# Editing a minibinder against spore coat protein E from Brockia lithotrophica

The starting design is a 70-residue minibinder that lays its first strand along the target, spore coat protein E from Brockia lithotrophica, while its helices cover the neighbouring surface. All structures here are computed, and the effect of each edit is judged from those predictions, not from measurements.

Target sequence: MESLEGKRILFREILTKAVVGRGRKYVQNSHRITPEHTPTGVLGLWVIGHVFSGRRVDDAVEVEGSYEVNAWYAYDNNTKTDVAKATLTYRARIPLGYLDPDRVEDLLMVRVSQLEAPHAVEARVVDGEIAMTVAMELEAELVGETRLCVVVAPDACAFPGEKEKKDPVEDDLFADELD

Starting binder sequence: MIFYFVFPEDKEQIKNLLKLLSSEKTIDEIKKMFEEAGGEIEVDFNGKEEILNAEEFMLKIKSFLKSKLQ

Predicted complex (target, then binder):
């Protein structure tokens, strides 16, 4: 790029580790559990113990996970209560809506995090079972190397009073550098 | 952790639930639930999330259910 008015914009291509892929997904999982007693109503539900991991598959991250659902329910014509517990598994696919086109495909690390932890959004009695919907929001990232073209800010990293850079050769008495 | 409360839809269910919430067994189950959760639970109550202990939870649920009988 050339300057026509005495102003010069300097660019440099750098190789850097960065987030080179990203996607987010609101995930809903449907489950049914069969409690010890025939339920006559669901009173509440909570989810704990979320464990998950992801792997890249094409332009997405596939997540496998598990959590423990806890359903507080009534039985015996709503005269008694109990808690039904179950460890449930799920799979989810998070499309990577962002993928750096200049990314180096080797050495990509997959990272998955939860933006919203798993929680119930619906629970009801159906045919002697407790049916539920568990929702969460997941973010998937790919971390790896990419090339970026950056604007160079000369002297922006210099401390006040520093002179121009010289070669760092302490025993060398001559080393002038251009560019 | 978020506790999802399931709203009863008719007044007979509300009356039965209020009676159930007064039973010793149910109170003990609620206390156990809160103890296992560390003493407080975030409750999603009608789309509004609050952090409650067991006593606050019982009062809020009972108050809400009574208001629905009006």
């Amino acid at each position: 790029m050339e300057s026509l008015e005495g102003k010069r914009i300097l660019f440099r291509e750098i190789l850097t580790k960065a987030v080179v892929g990203r996607g987010r997904k609101y995930v809903q999982n449907s489950h049914r559990i069969t409690p010890e007693h025939t339920p006559t109503g669901v009173l509440g539900l909570w989810v704990i113990g979320h464990v998950f991991s992801g792997r890249r598959v094409d332009d997405a991250v596939e997540v496998e996970g598990s959590y423990e659902v806890n359903a507080w329910y009534a039985y015996d014509n709503n005269t008694k209560t109990d808690v039904a517990k179950a460890t449930l598994t799920y799979r989810a696919r998070i499309p990577l809506g962002y993928l750096d086109p200049d990314r180096v495909e080797d050495l990509l690390m997959v990272r998955v995090s939860q933006l919203e932890a798993p929680h119930a959004v619906e629970a009801r009695v159906v045919d002697g079972e407790i049916a539920m919907t568990v929702a969460m929001e997941l973010e998937a990232e790919l971390v790896g190397e990419t090339r970026l073209c950056v604007v160079v800010a000369p002297d922006a990293c210099a401390f006040p009073g520093e002179k121009e850079k010289k070669d760092p050769v302490e025993d060398d008495l001559f080393a002038d550098e251009l560019d | 952790m978020i506790f999802y409360f399931v709203f009863p839809e008719d007044k007979e269910q509300i009356k039965n639930l209020l009676k159930l919430l007064s039973s010793e067994k149910t109170i003990d189950e609620i206390k156990k639930m809160f103890e296992e959760a560390g003493g407080e639970i975030e409750v999603d109550f009608n789309g509004k999330e609050e952090i409650l202990n067991a006593e606050e939870f019982m009062l809020k649920i009972k108050s809400f259910l009574k208001s629905k009988l009006q």

Binder Tyr4 and Val6 form backbone hydrogen bonds with target Leu45 and Leu43, respectively. Binder Met1, Phe3, Ile30, Met33 and Phe57 gather around the target's Trp46 and Trp72, and binder Leu20 and Glu29 reach the stretch from target Thr79 to Asp82. Each variant is compared with the parent sequence, meaning the best design up to that point.

## F3Y

F3Y ranks lower than the parent sequence. Binder Phe3, in the N-terminal loop, rests against target Gly44, Trp46 and Trp72. Tyrosine keeps the first two but loses Trp72, suggesting that the added hydroxyl fits poorly in this nonpolar spot. Phe3 stays.

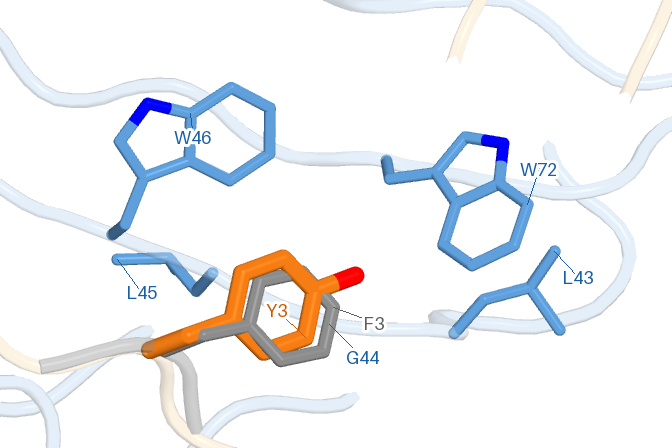
F3Y near target Gly44, Trp46 and Trp72, with the old side chain in gray, the new one in orange and target residues in blue. Only one of the repeated predictions is pictured each time, with dashes for its possible hydrogen bonds; the text counts only contacts that most of the models share.

## F57N

The calculation disfavors F57N. Binder Phe57 reaches from the third helix to target Trp72, whereas asparagine makes no consistent contact with the target. A short polar side chain probably cannot replace the ring's nonpolar surface, and the edit is dropped.

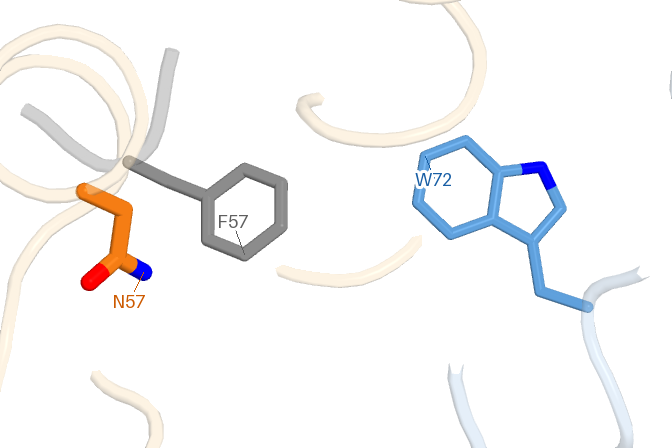
F57N beside target Trp72.

## Y4R

Y4R is predicted to weaken binding. Besides pairing with target Leu45, binder Tyr4 lies along target Ala120 through Ala123 and hydrogen bonds to the Val121 backbone. With arginine, the model cannot place the binder reliably, so the new contacts are unknown. A flexible, charged chain may be a poor substitute for a flat ring here, and Tyr4 is retained.

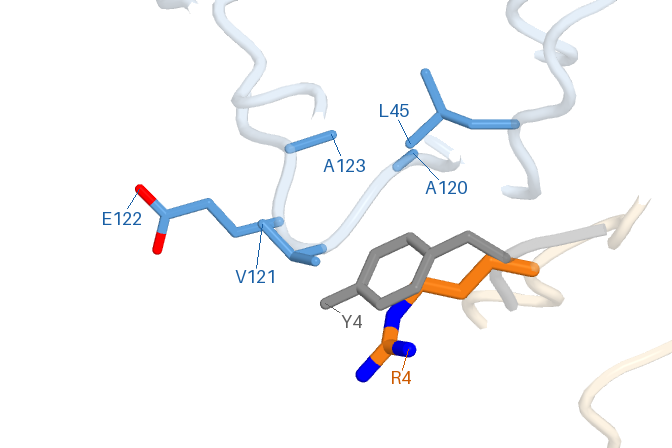
Y4R with target Leu45 and Ala120 through Ala123.

## F5I

F5I comes out behind in the prediction. Binder Phe5, in the first strand, only grazes target Leu43 and Gly44, yet isoleucine leaves the binding arrangement uncertain. Such light contacts do not explain the result. The ring may help support the binder's own strand, and it is kept.

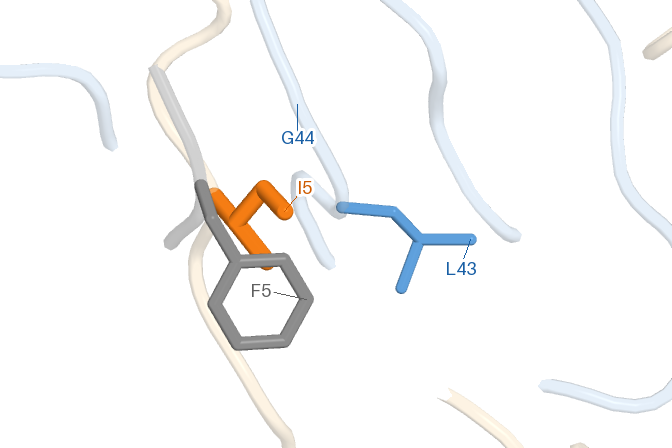
F5I near target Leu43 and Gly44.

## F5E

F5E is computed to be strongly unfavorable. Again, the light contact of binder Phe5 with target Leu43 and Gly44 gives way to an unreliable model of the complex. If this position supports the fold, a charge would plausibly disturb it more than isoleucine does. The parent sequence is unchanged.

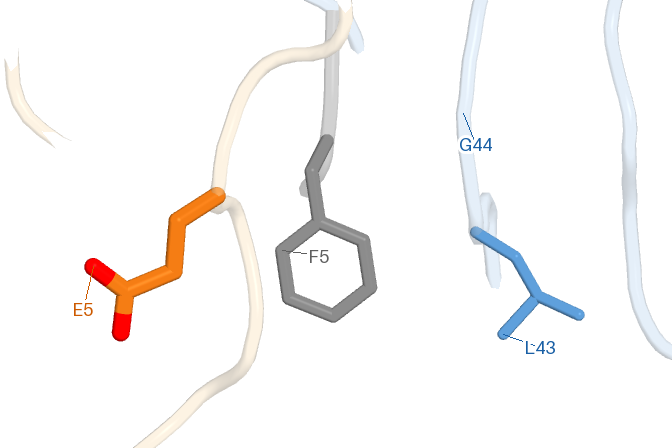
F5E near target Leu43 and Gly44, with the variant overlaid on the earlier design's pose.

## I2K + L17Y

I2K + L17Y ranks far higher and becomes the parent sequence. In the binder's N-terminal loop, Lys2 touches target His119 just as isoleucine did. In the first helix, Tyr17 keeps leucine's contact with target Leu43 and adds a hydrogen bond to the Val42 backbone. Elsewhere, binder Thr26 gains a hydrogen bond to target Thr81, and binder Glu29 meets target Val83.

Tyrosine offers both a nonpolar face and a polar tip, which may suit this strand edge. Because the edits arrive together, this variant cannot divide the credit between them.

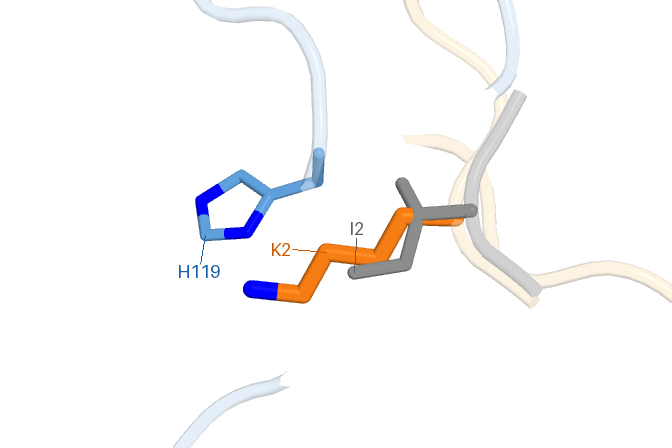
The I2K edit beside target His119.

## F3M

F3M is heavily disfavored by the calculation. Methionine reaches the same target residues as binder Phe3: Gly44, Trp46 and Trp72. However, binder Tyr4 loses its hydrogen bond to target Val121, Thr26 loses its bond to target Thr81, and Glu29 no longer rests against that threonine. Taken with F3Y, this suggests that a rigid, unsubstituted ring helps seat the wider interface. Phe3 remains.

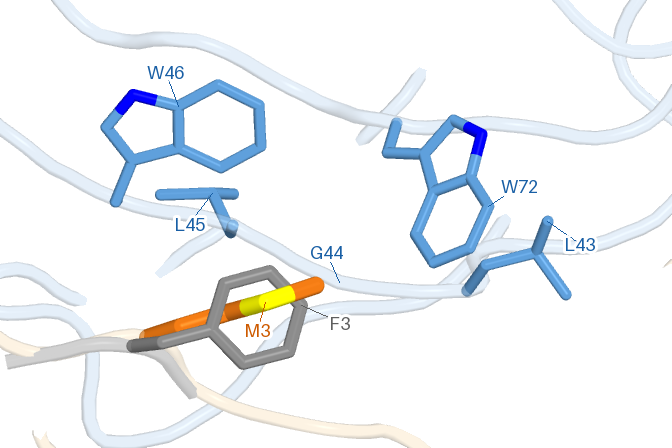
F3M among target Gly44, Trp46 and Trp72.

## Y17S

Y17S is computed to be unfavorable. Serine loses binder Tyr17's hydrogen bond to target Val42 and only brushes Leu43, although binder Tyr4 gains a contact with target Leu45. A hydroxyl apparently does little without the ring's reach and bulk, so Tyr17 is kept.

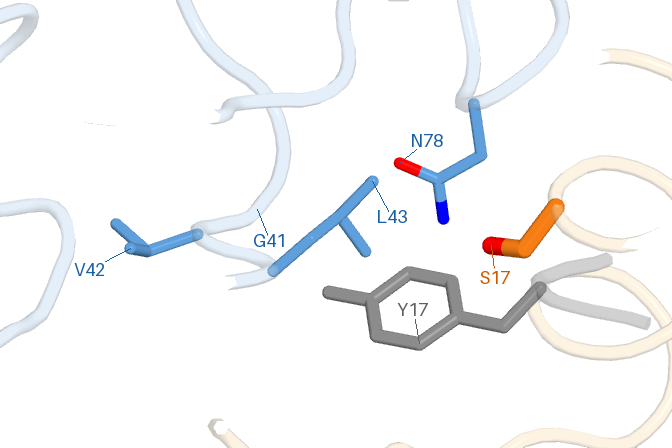
Y17S near target Val42 and Leu43.

## M1K

M1K falls far behind in the prediction. Binder Met1 lies against target Trp46 and Ile48, while lysine holds only Ile48. Binder Phe57 regains contact with target Trp72, but that does not compensate. The uncharged methionine is probably a better cover for the Trp46 ring, and it stays.

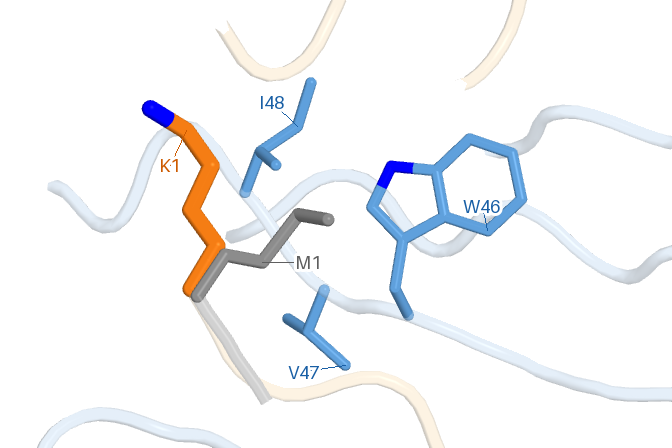
M1K beside target Trp46, Val47 and Ile48.

## E36Q

E36Q is predicted to strengthen binding and is carried forward. Binder Glu36, in the second helix, hydrogen bonds to target Trp46 and forms a salt bridge with Lys85. Glutamine keeps the hydrogen bond and gives up the salt bridge, while binder Tyr4 gains contact with target Leu45.

The contacts do not fully explain the gain. One possibility is that a neutral amide costs less to shield from water beside the tryptophan than a carboxylate does.

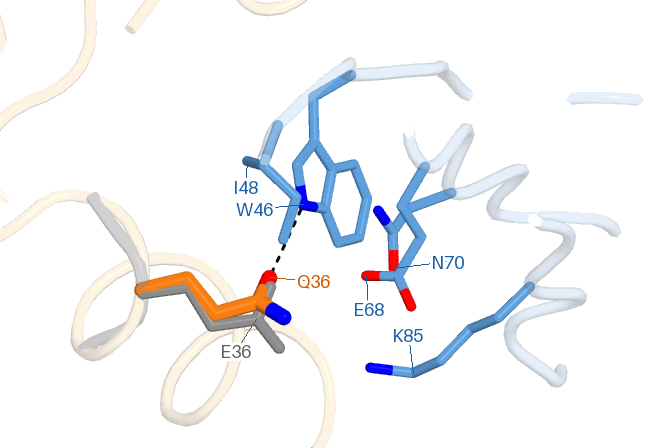
E36Q with target Trp46, Ile48, Glu68, Asn70 and Lys85.

## E29M

The calculation favors E29M, which joins the parent sequence. Binder Glu29, also in the second helix, hydrogen bonds to target Trp72 and Thr81 and touches Val83, but its negative charge sits close to target Asp82. Methionine instead nestles against Trp46, Trp72 and Val83. Relieving repulsion and adding nonpolar contact are both plausible reasons for the gain.

The gain comes despite further lost hydrogen bonds, from binder Tyr17 to target Val42 and from binder Lys25 and Thr26 to target Thr81. Tyr17 now also touches target Asn78.

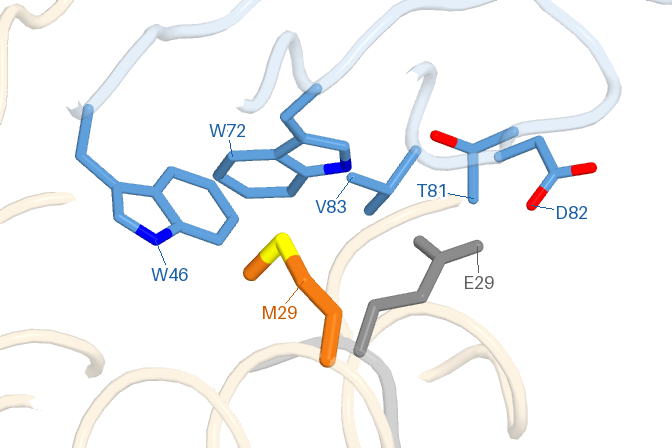
E29M among target Trp46, Trp72, Thr81, Asp82 and Val83.

## Y17L

Y17L, which restores the starting residue, ranks lower. Leucine keeps binder Tyr17's contact with target Leu43 but trades Asn78 for Trp72, and binder Lys25 recovers its hydrogen bond to the target Thr81 backbone. This isolates a benefit of tyrosine even without the Val42 hydrogen bond, perhaps from its longer reach. Tyr17 stays, while the separate contribution of Lys2 is still unknown.

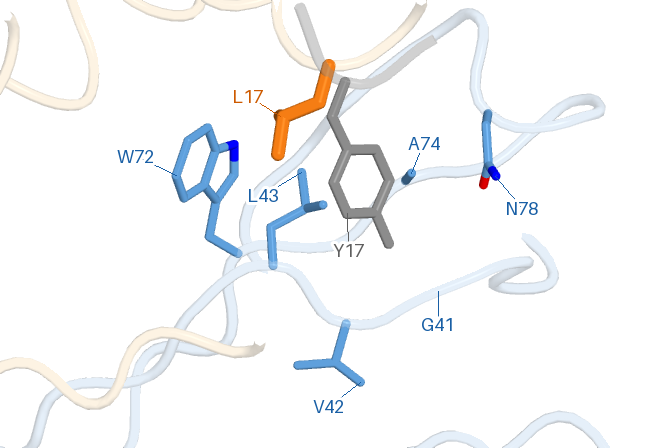
Y17L near target Leu43, Trp72 and Asn78.

## T26Y

T26Y comes out about level in the prediction. Threonine and tyrosine at this position in the binder's second helix both touch target Trp72, and the larger ring finds no new partner. The parent sequence keeps Thr26.

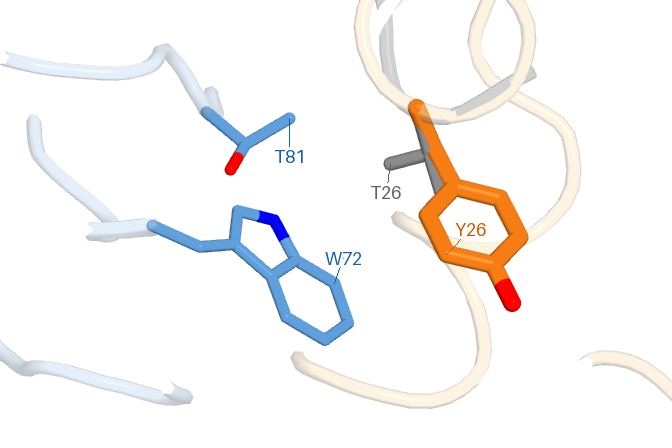
T26Y beside target Trp72 and Thr81.

## M1K + V6L

M1K + V6L is predicted to weaken binding greatly. Binder Lys1 loses methionine's contact with target Trp46 and only skims Val47. Binder Leu6 retains the backbone hydrogen bond to target Leu43 and the contact with Val42, but no longer nestles against Leu43.

Elsewhere, binder Met29 leaves target Trp46, and the salt bridges from binder Lys2 to target Glu116 and binder Lys25 to target Asp82 disappear. New contacts with target Leu45 and Thr81 do not make up the difference. M1K alone was already strongly disfavored, so the effect of V6L is unresolved. Neither edit is kept.

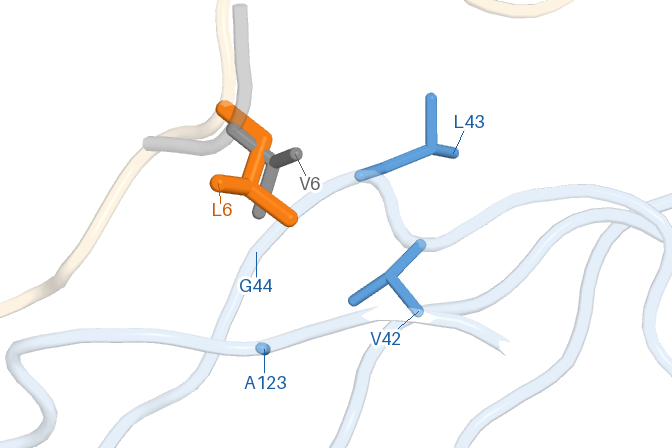
The V6L edit near target Val42, Leu43, Gly44 and Ala123.

## Y4W + Y17H

Y4W + Y17H ranks far lower. Binder Trp4 preserves the pairing with target Leu45 and the contacts along Ala120 through Ala123, but lacks tyrosine's hydrogen bond to Val121. Binder His17 keeps target Leu43 and loses Asn78. Binder Gln36 also loses its bond to target Trp46, while Met1 regains target Ile48. Either ring swap could be responsible, and both are discarded.

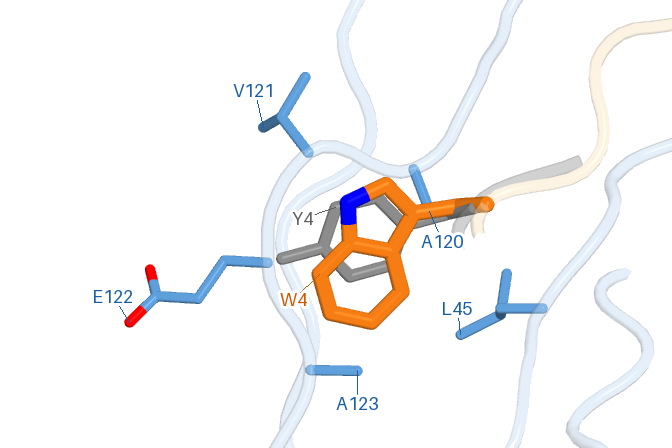
The Y4W edit with target Leu45 and Ala120 through Ala123.

## The resulting design

The best design overall carries I2K + L17Y + E29M + E36Q. It ranks far higher than the starting design, and its interface is modelled with confidence.

Final binder sequence: MKFYFVFPEDKEQIKNYLKLLSSEKTIDMIKKMFEQAGGEIEVDFNGKEEILNAEEFMLKIKSFLKSKLQ

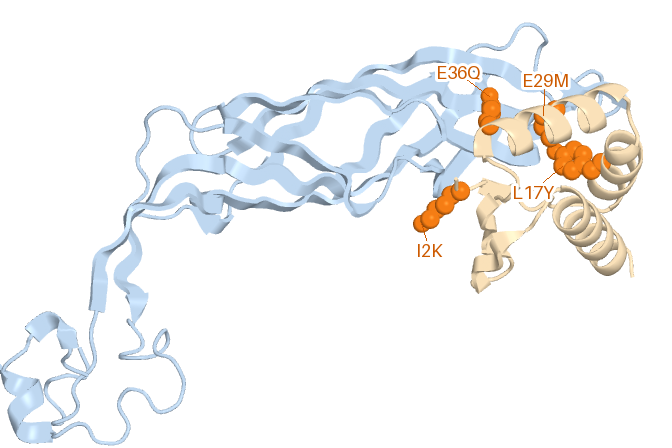
The whole final complex, with the target in pale blue, the binder in pale orange and side chains that differ from the start as orange spheres.

## What this target wants from a binder

The predictions favor a binder strand paired with target Leu43 and Leu45 through positions 6 and 4, with Tyr4 also bonding to the target Val121 backbone. Around target Trp46 and Trp72, they favor nonpolar side chains: methionine at binder positions 1 and 29 and phenylalanine at 3. Phenylalanine is also preferred at 5 and 57, although neither is a main contact in the final model.

Toward the edges, the calculation prefers binder Tyr17 spanning target Leu43 and Asn78, and a neutral Gln36 bonding to target Trp46. Binder Lys2 and Lys25 complement target Glu116 and Asp82, though neither is tested alone.

The predictions argue against lysine at binder position 1, arginine at 4, glutamate at 5 or near target Asp82, tyrosine or methionine at 3, and smaller side chains at 17. Extra bulk at 26 brings no computed gain.